# Mutating a minibinder against a YCII-related domain-containing protein

The target is a YCII-related domain-containing protein.

Target sequence: MFLVILRYQKSMEEVEKYLDDHVVFLEKYYSLNKFICSGRQNPRTGGIILSCGKDKEEINSIIKEDPFYKKDIAKYEIIEFIPTKYKDGFEEFI

Starting binder: NVSPPEYLRNFLEFMQRLERRIKTASPAEARRIKRIAYKFERVVEEYFYANAPGNPEARRYFEAGARVVARILRSKR

In silico complex, binder last:
Amino acid sequence: MFLVILRYQKSMEEVEKYLDDHVVFLEKYYSLNKFICSGRQNPRTGGIILSCGKDKEEINSIIKEDPFYKKDIAKYEIIEFIPTKYKDGFEEFI
Amino acid sequence: NVSPPEYLRNFLEFMQRLERRIKTASPAEARRIKRIAYKFERVVEEYFYANAPGNPEARRYFEAGARVVARILRSKR
């Protein structure tokens, strides 16, 4: 399972300019059951995506489709972890 | 690892959520909803014709979703 951390590299004006395109990208991968949840950080220095993608190679390929990647709006950190404890119902993502 | 019919069903369901939201949206939010609906339909259309144009279940979901998008784009919001 993957935690993808986005760190904004440009002004919030540039972020907002491409936000709708970013949302379309997110929805594609929600619909492909690759993303579990996502949100903005607090404070809003970036975003976080929780992904059940197959491997790091797939996550990197997915990231390259993000308008925020294409426009250098964010830098990405990918952390793989193995969920060994979770609430009932989370099994569908493992 | 969703099947093409499942992906297109998810598209339809997302468009239905947007259709409900636009009914109570501000004008600015409504314009945003229309942009997202239009753009996502283009993404899904490309997927459908590349991967499952002969799948009748996927086609039904795609066409139903496209009808919802058309209603969203015609909204007076």

All structures and binding outcomes here are computed predictions, and none comes from an experiment.

## Design 1: Y7Q + N51E

Y7, in the binder's first helix, rests against target S31 and L32, while N51, in the second, makes no lasting contact. What happens when they become glutamine and glutamate?

Result: The design ranks far lower than the start, which remains the reference, the best design so far. No reliable binding pose emerges. Losing the aromatic ring against target L32 is a plausible cause, although the two mutations are not separated.

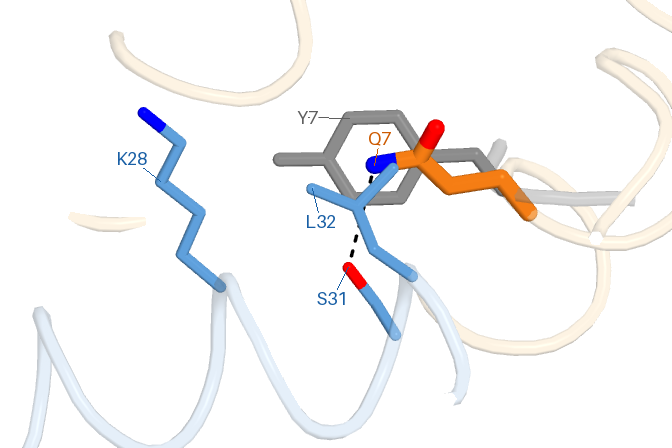
Y7Q is shown near target K28, S31 and L32, with the old side chain gray, the new one orange and target residues blue. Dashes in these pictures mark polar contacts in a single prediction; the description keeps to bonds found in a majority of the models.

## Design 2: Y7Q + F14D

Binder F14 sits two helical turns beyond Y7 and lies against target E27. How does aspartate fare there, with glutamine replacing Y7 beside target S31 and L32?

Result: The pair is predicted to weaken binding greatly, and the binder cannot be placed with confidence. Two rings are gone from one helix face, and the aspartate may also repel target E27.

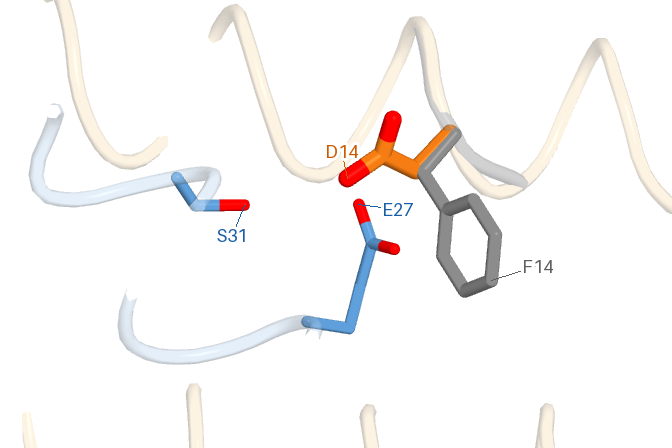
F14D appears with target E27 and S31, the variant overlaid on the reference pose.

## Design 3: V2W + I36N + V43Q

Binder V2, in the opening loop, touches target L32 and N33. On the second helix, I36 meets target D20 and V23, and V43 meets target K28. What do a tryptophan and two amides do in their place?

Result: This is expected to be a much weaker binder, with no dependable pose. The amides may spoil nonpolar packing, or tryptophan may crowd the loop's contact site.

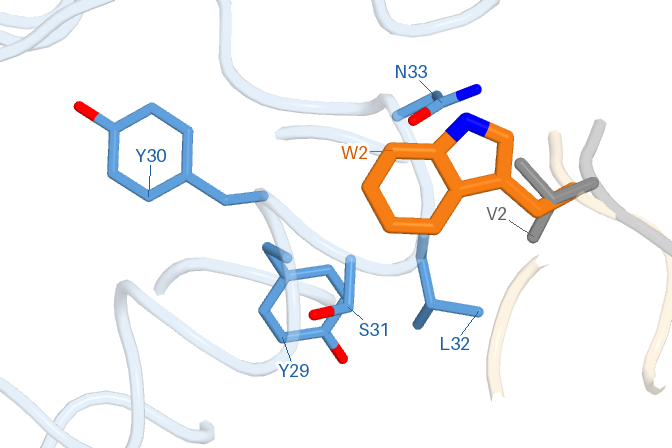
V2W is superimposed on the reference pose beside target Y29 through N33.

## Design 4: N10S + V43D

Binder N10, on the first helix, touches target S31 and hydrogen-bonds to its backbone, while binder V43 leans on target K28. What follows from shortening the first and making the second acidic?

Result: The design ranks lower. Binder S10 still touches target S31 but lacks the hydrogen bond, and D43 only grazes target V24, forming no salt bridge with K28. Binder K39 gains packing against target D21, but binder E6 loses its hydrogen bond to target N33. The losses apparently outweigh the gain.

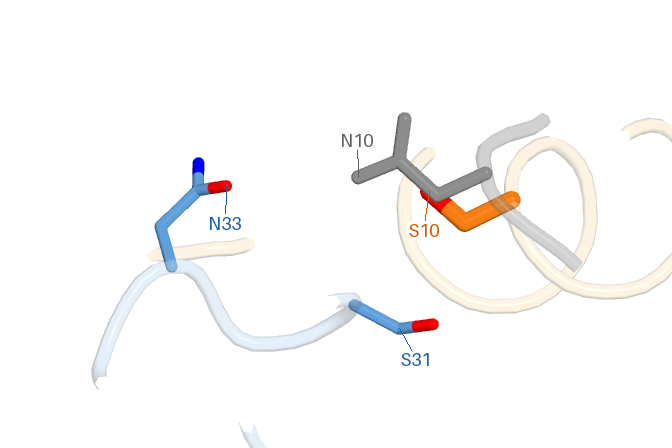
N10S is drawn with target S31 and N33.

## Design 5: V2I + P53K

Binder V2 contacts target L32 and N33, whereas P53, in a later loop, has no steady partner on the target. How do isoleucine and lysine compare?

Result: The mutations are predicted to strengthen binding, and this design becomes the reference. Binder I2 packs against target L32 alone, and K53 makes no persistent contact. The contacts do not explain the gain, which could come from either mutation.

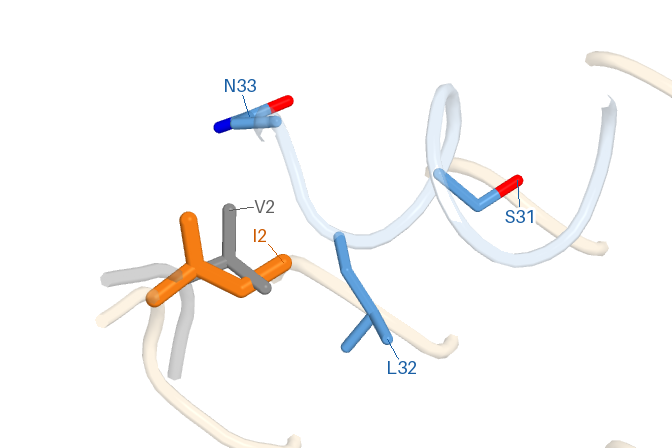
V2I is seen beside target S31, L32 and N33.

## Design 6: K23E + A28R + N51D

Binder K23 is in the first helix and A28 and N51 are in the second, none in regular contact with the target. Does changing their charges matter?

Result: Together they are expected to hurt, and they are set aside. The new side chains find no steady partners either, so any cause is probably indirect, such as altered helix stability.

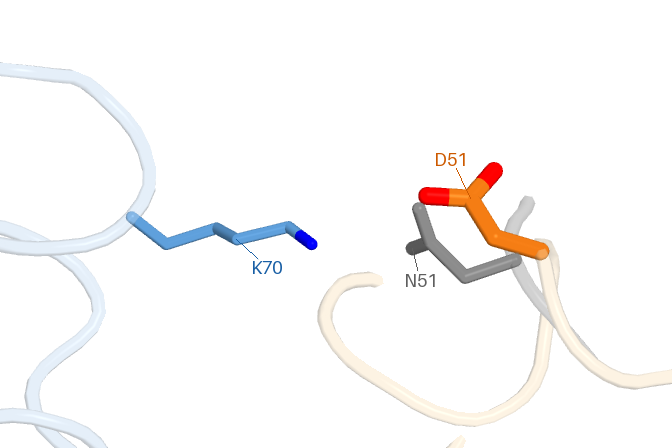
N51D is shown with target K70, the old binder overlaid on the new pose.

## Design 7: N1W + F40K

Binder N1 brushes target K34 from the tip of the chain. F40, on the second helix, lies across target V24, E27 and K28. What comes of tryptophan and lysine here?

Result: The complex is predicted to be greatly destabilized, and its arrangement becomes uncertain. Phenylalanine probably covers the valine and the nonpolar stems of the two charged residues. Lysine would cover them less well and could repel target K28, though N1W may contribute too.

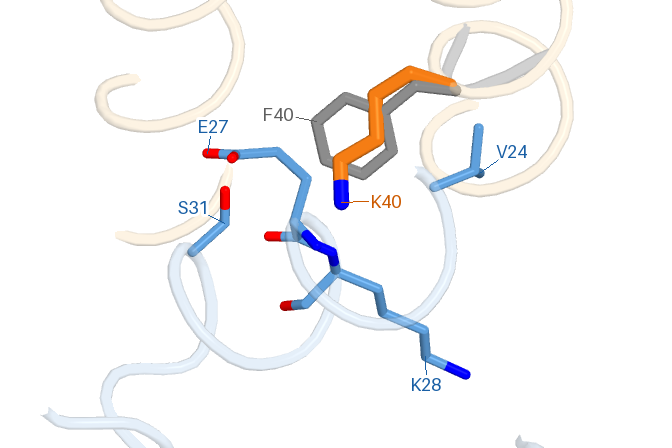
F40K is laid onto the reference pose among target V24, E27, K28 and S31.

## Design 8: N1K + I2R + R32Y

In the binder's opening loop, N1 grazes target K34 and I2 touches target L32. On the second helix, R32 packs against target D20 and forms a salt bridge with it. What if the loop gains positive charge while R32 becomes tyrosine?

Result: The design ranks far lower and yields no trustworthy pose. Tyrosine cannot keep the salt bridge, and the charged loop may sit poorly beside target L32 and K34.

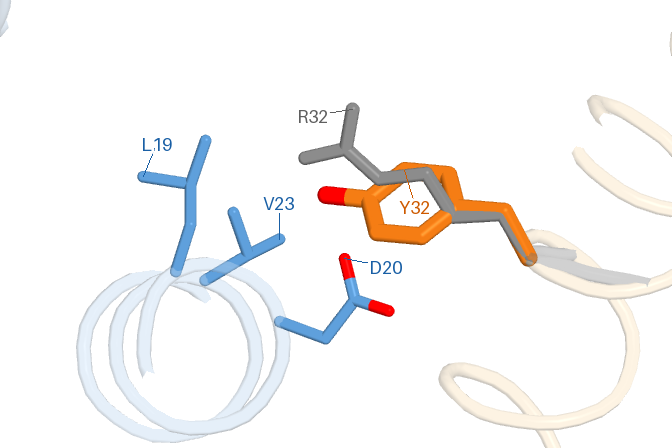
R32Y is superimposed on the reference pose near target L19, D20 and V23.

## Design 9: K23E + N55D

Neither binder K23, in the first helix, nor N55, in the loop after the second, holds a target contact. What is the effect of making both acidic?

Result: This design ranks higher, and both mutations pass into the reference. Neither new residue engages the target, so contacts offer no explanation. K23E also appears in the lower-ranked design 6, which suggests that its companions matter.

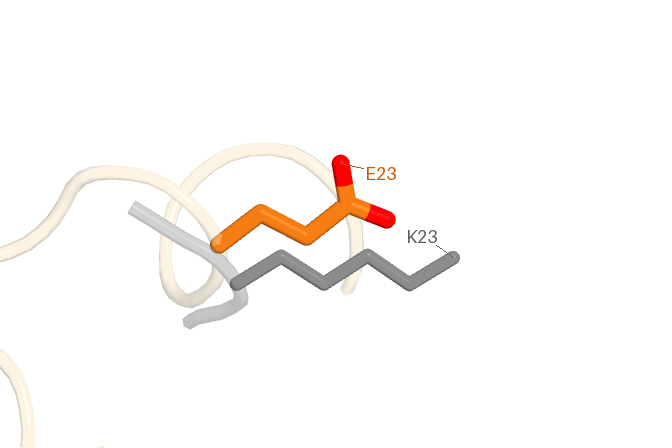
K23E is shown with no target residue close enough to draw.

## Design 10: Y7Q + E41F

Binder Y7 lies against target S31 and L32, while E41, in the second helix, has no consistent target contact. How does the new reference respond to glutamine and phenylalanine at these sites?

Result: Predicted binding weakens sharply. Binder Q7 touches both target residues and hydrogen-bonds to S31, while F41 finds no partner. The salt bridge from binder R17 to target E27 disappears. An added hydrogen bond seems a poor exchange for the ring's broad surface.

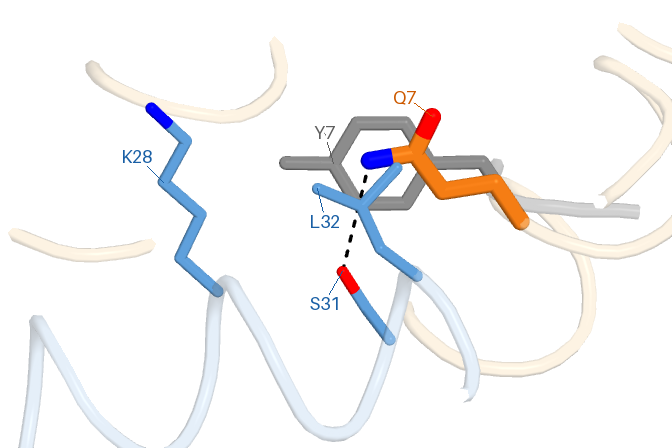
Y7Q is drawn alongside target K28, S31 and L32.

## Design 11: I2A + E41F + V69A

Binder I2 rests on target L32, whereas binder E41 and the third helix's V69 lack steady target contacts. Where do two alanines and a phenylalanine leave the design?

Result: The trio is predicted to stabilize the complex and is carried forward into the reference. Binder A2 still touches target L32, and their backbones now share a hydrogen bond. A smaller side chain may let the loop approach more closely, though F41 and A69, still off the interface, could help through the fold.

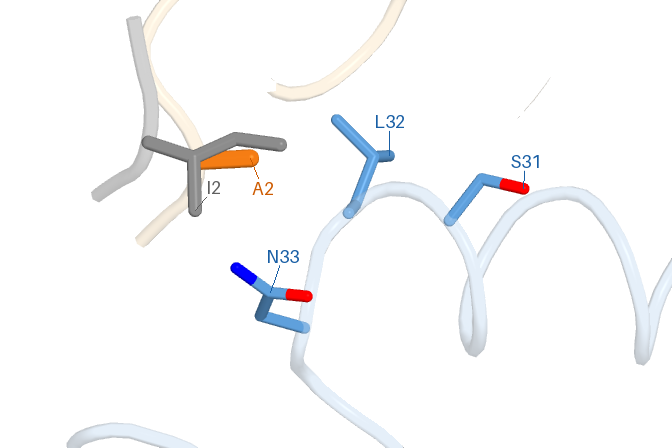
I2A appears next to target S31, L32 and N33.

## Design 12: A2I + Y7Q

Binder A2 touches target L32 and bonds to its backbone, and binder Y7 covers target S31 and L32. What happens with isoleucine restored at position 2 and glutamine at 7?

Result: A much weaker binder is expected. Binder I2 touches target L32 and N33 without the backbone hydrogen bond. Q7 keeps the tyrosine's neighbours, but binder R17 loses its salt bridge to target E27. Changes here may shift how the whole first helix sits.

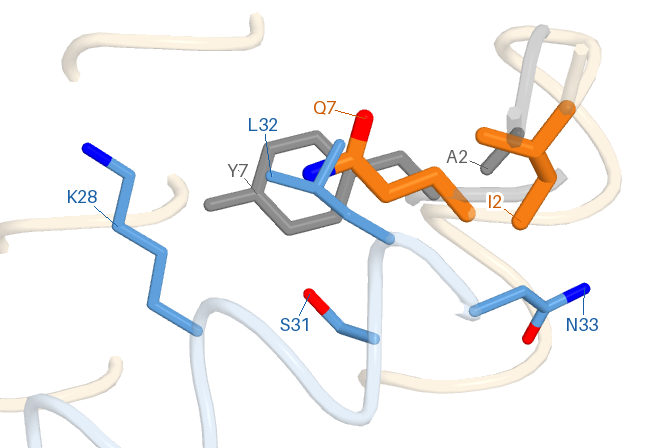
A2I and Y7Q are shown with target K28, S31, L32 and N33.

## Design 13: A2I + Y7Q + M15Q

Binder A2 and Y7 both meet target L32, while M15, in the first helix, has no stable target contact. How does the same pair fare with M15Q added?

Result: The design ranks far below the reference. Binder I2 touches target L32 and N33, while Q7 touches L32 and bonds to the backbone of S31, which binder F11 now also reaches. However, binder N1 and N10 lose hydrogen bonds to target K34 and N33, respectively, and binder F40 leaves target K28. The new contacts apparently cannot compensate.

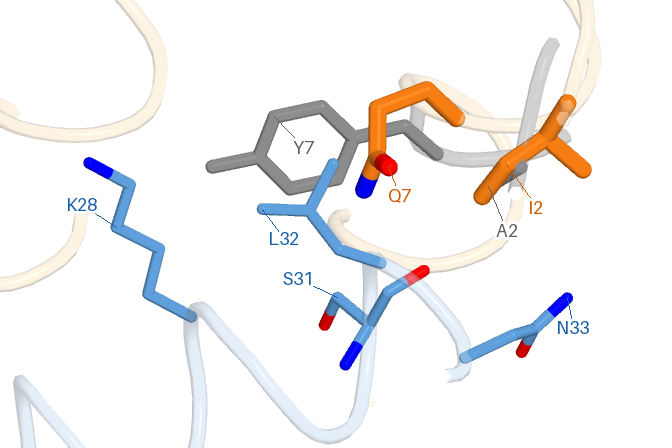
A2I and Y7Q are viewed against target K28, S31, L32 and N33.

## Design 14: Y7Q + E13K + N51E

Binder Y7 sits on target S31 and L32, while E13 and N51, in the first and second helices, make no lasting contact. What if these three change and A2 stays?

Result: The combination is expected to hurt badly. Binder Q7 only skims target S31 and L32. Binder A2 reaches target N33 but loses its backbone bond to L32, and binder Y47 and F48 now meet target K28. This suggests that the binder settles differently without the ring at position 7.

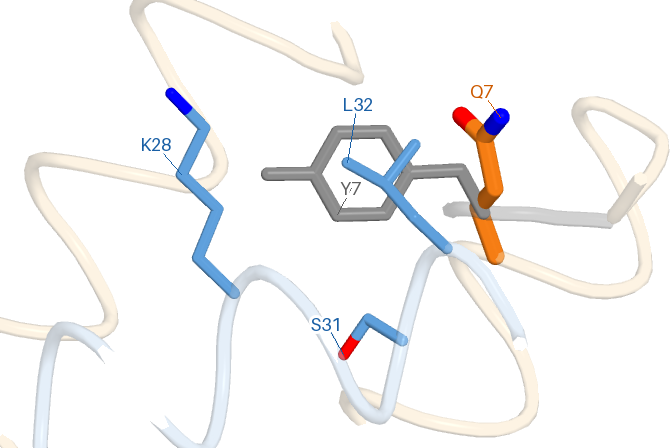
Y7Q is pictured near target K28, S31 and L32.

## Design 15: A2I + N51E

Binder A2 holds target L32 through packing and a backbone bond, and binder N51 has no regular partner. What do isoleucine and glutamate do with Y7 in place?

Result: The design ranks lower. Binder I2 keeps the packing but not the bond, E51 stays unengaged, and N1 loses its hydrogen bond to target K34. The drop is milder than with A2I + Y7Q, which points to Y7Q as the likely source of that larger penalty.

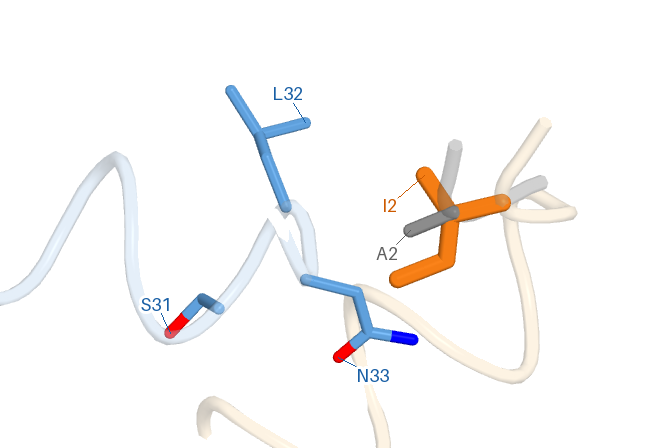
A2I is displayed with target S31, L32 and N33.

## Design 16: A2V + F48Y + Y49R

Binder A2 is bonded to the backbone of target L32, while F48 and Y49, late in the second helix, lack steady target contacts. How do valine, tyrosine and arginine compare?

Result: They are predicted to destabilize the complex. Binder V2 touches target L32 and N33 without the backbone bond, and Y48 and R49 gain no lasting partners. The missing bond may account for the decline, as might changes within the helix.

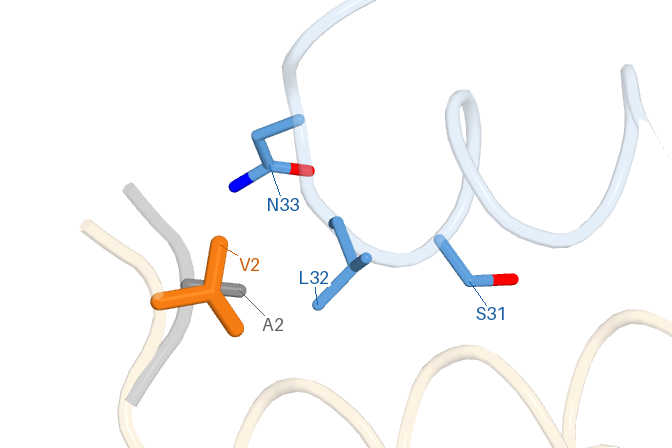
A2V is drawn beside target S31, L32 and N33.

## Design 17: N1L + F40Q

Binder N1 hydrogen-bonds to target K34, and binder F40 spans target V24, E27 and K28. What follows when the first becomes nonpolar and the second polar?

Result: Binding is predicted to be far weaker, with no convincing pose. Leucine has no side-chain amide for hydrogen bonding, and glutamine lacks the flat ring. Charged and neutral replacements of F40 both accompany large losses, suggesting that its packing matters, although both designs also mutate N1.

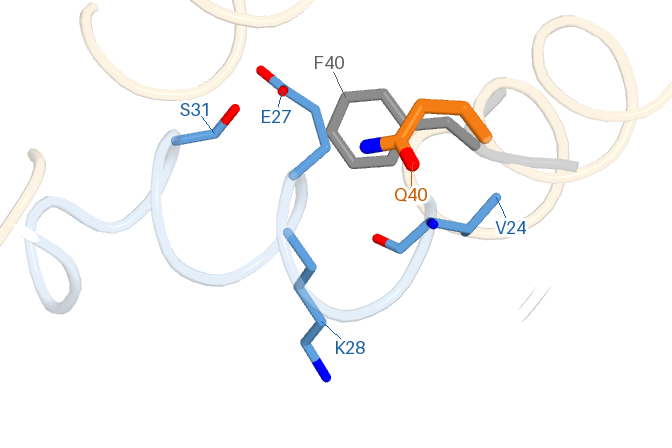
F40Q is overlaid on the reference pose with target V24, E27, K28 and S31.

## What this target wants from a binder

Design 11 is the best overall and ranks far higher than the start, with a confidently predicted interface. It carries V2A + K23E + E41F + P53K + N55D + V69A.

Final binder: NASPPEYLRNFLEFMQRLERRIETASPAEARRIKRIAYKFFRVVEEYFYANAKGDPEARRYFEAGARVAARILRSKR

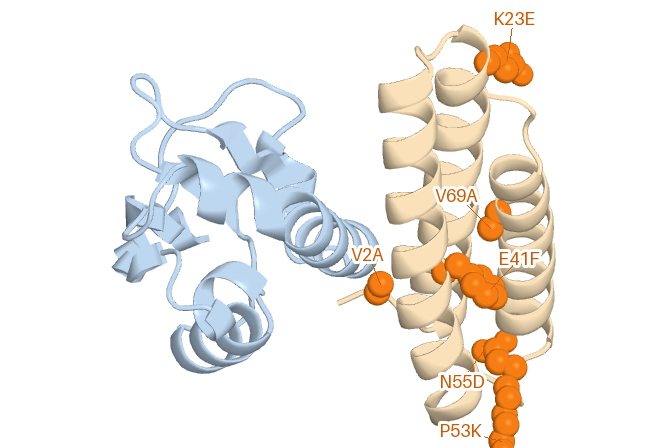
The whole final complex shows the target in pale blue and the binder in pale orange, with side chains that differ from the start as orange spheres.

The predictions favor aromatic rings at binder positions 7 and 40: tyrosine against target S31 and L32, and phenylalanine across target V24, E27 and K28. They also favor alanine at position 2, whose backbone bonds to target L32, with binder N1, E6 and N10 supplying hydrogen bonds to target K34, N33 and S31.

The favored design keeps nonpolar F14, I36 and V43 against the target helix. Its basic side chains meet the target's acids, with binder R17 at E27, R32 and R35 at D20, and K39 at D21.

The predictions argue against polar replacements for the rings or other packing residues, especially Y7Q, and against giving up existing hydrogen bonds or salt bridges. Mutations away from the interface accompany both gains and losses. Since every design changes several residues, each preference remains an inference from combinations.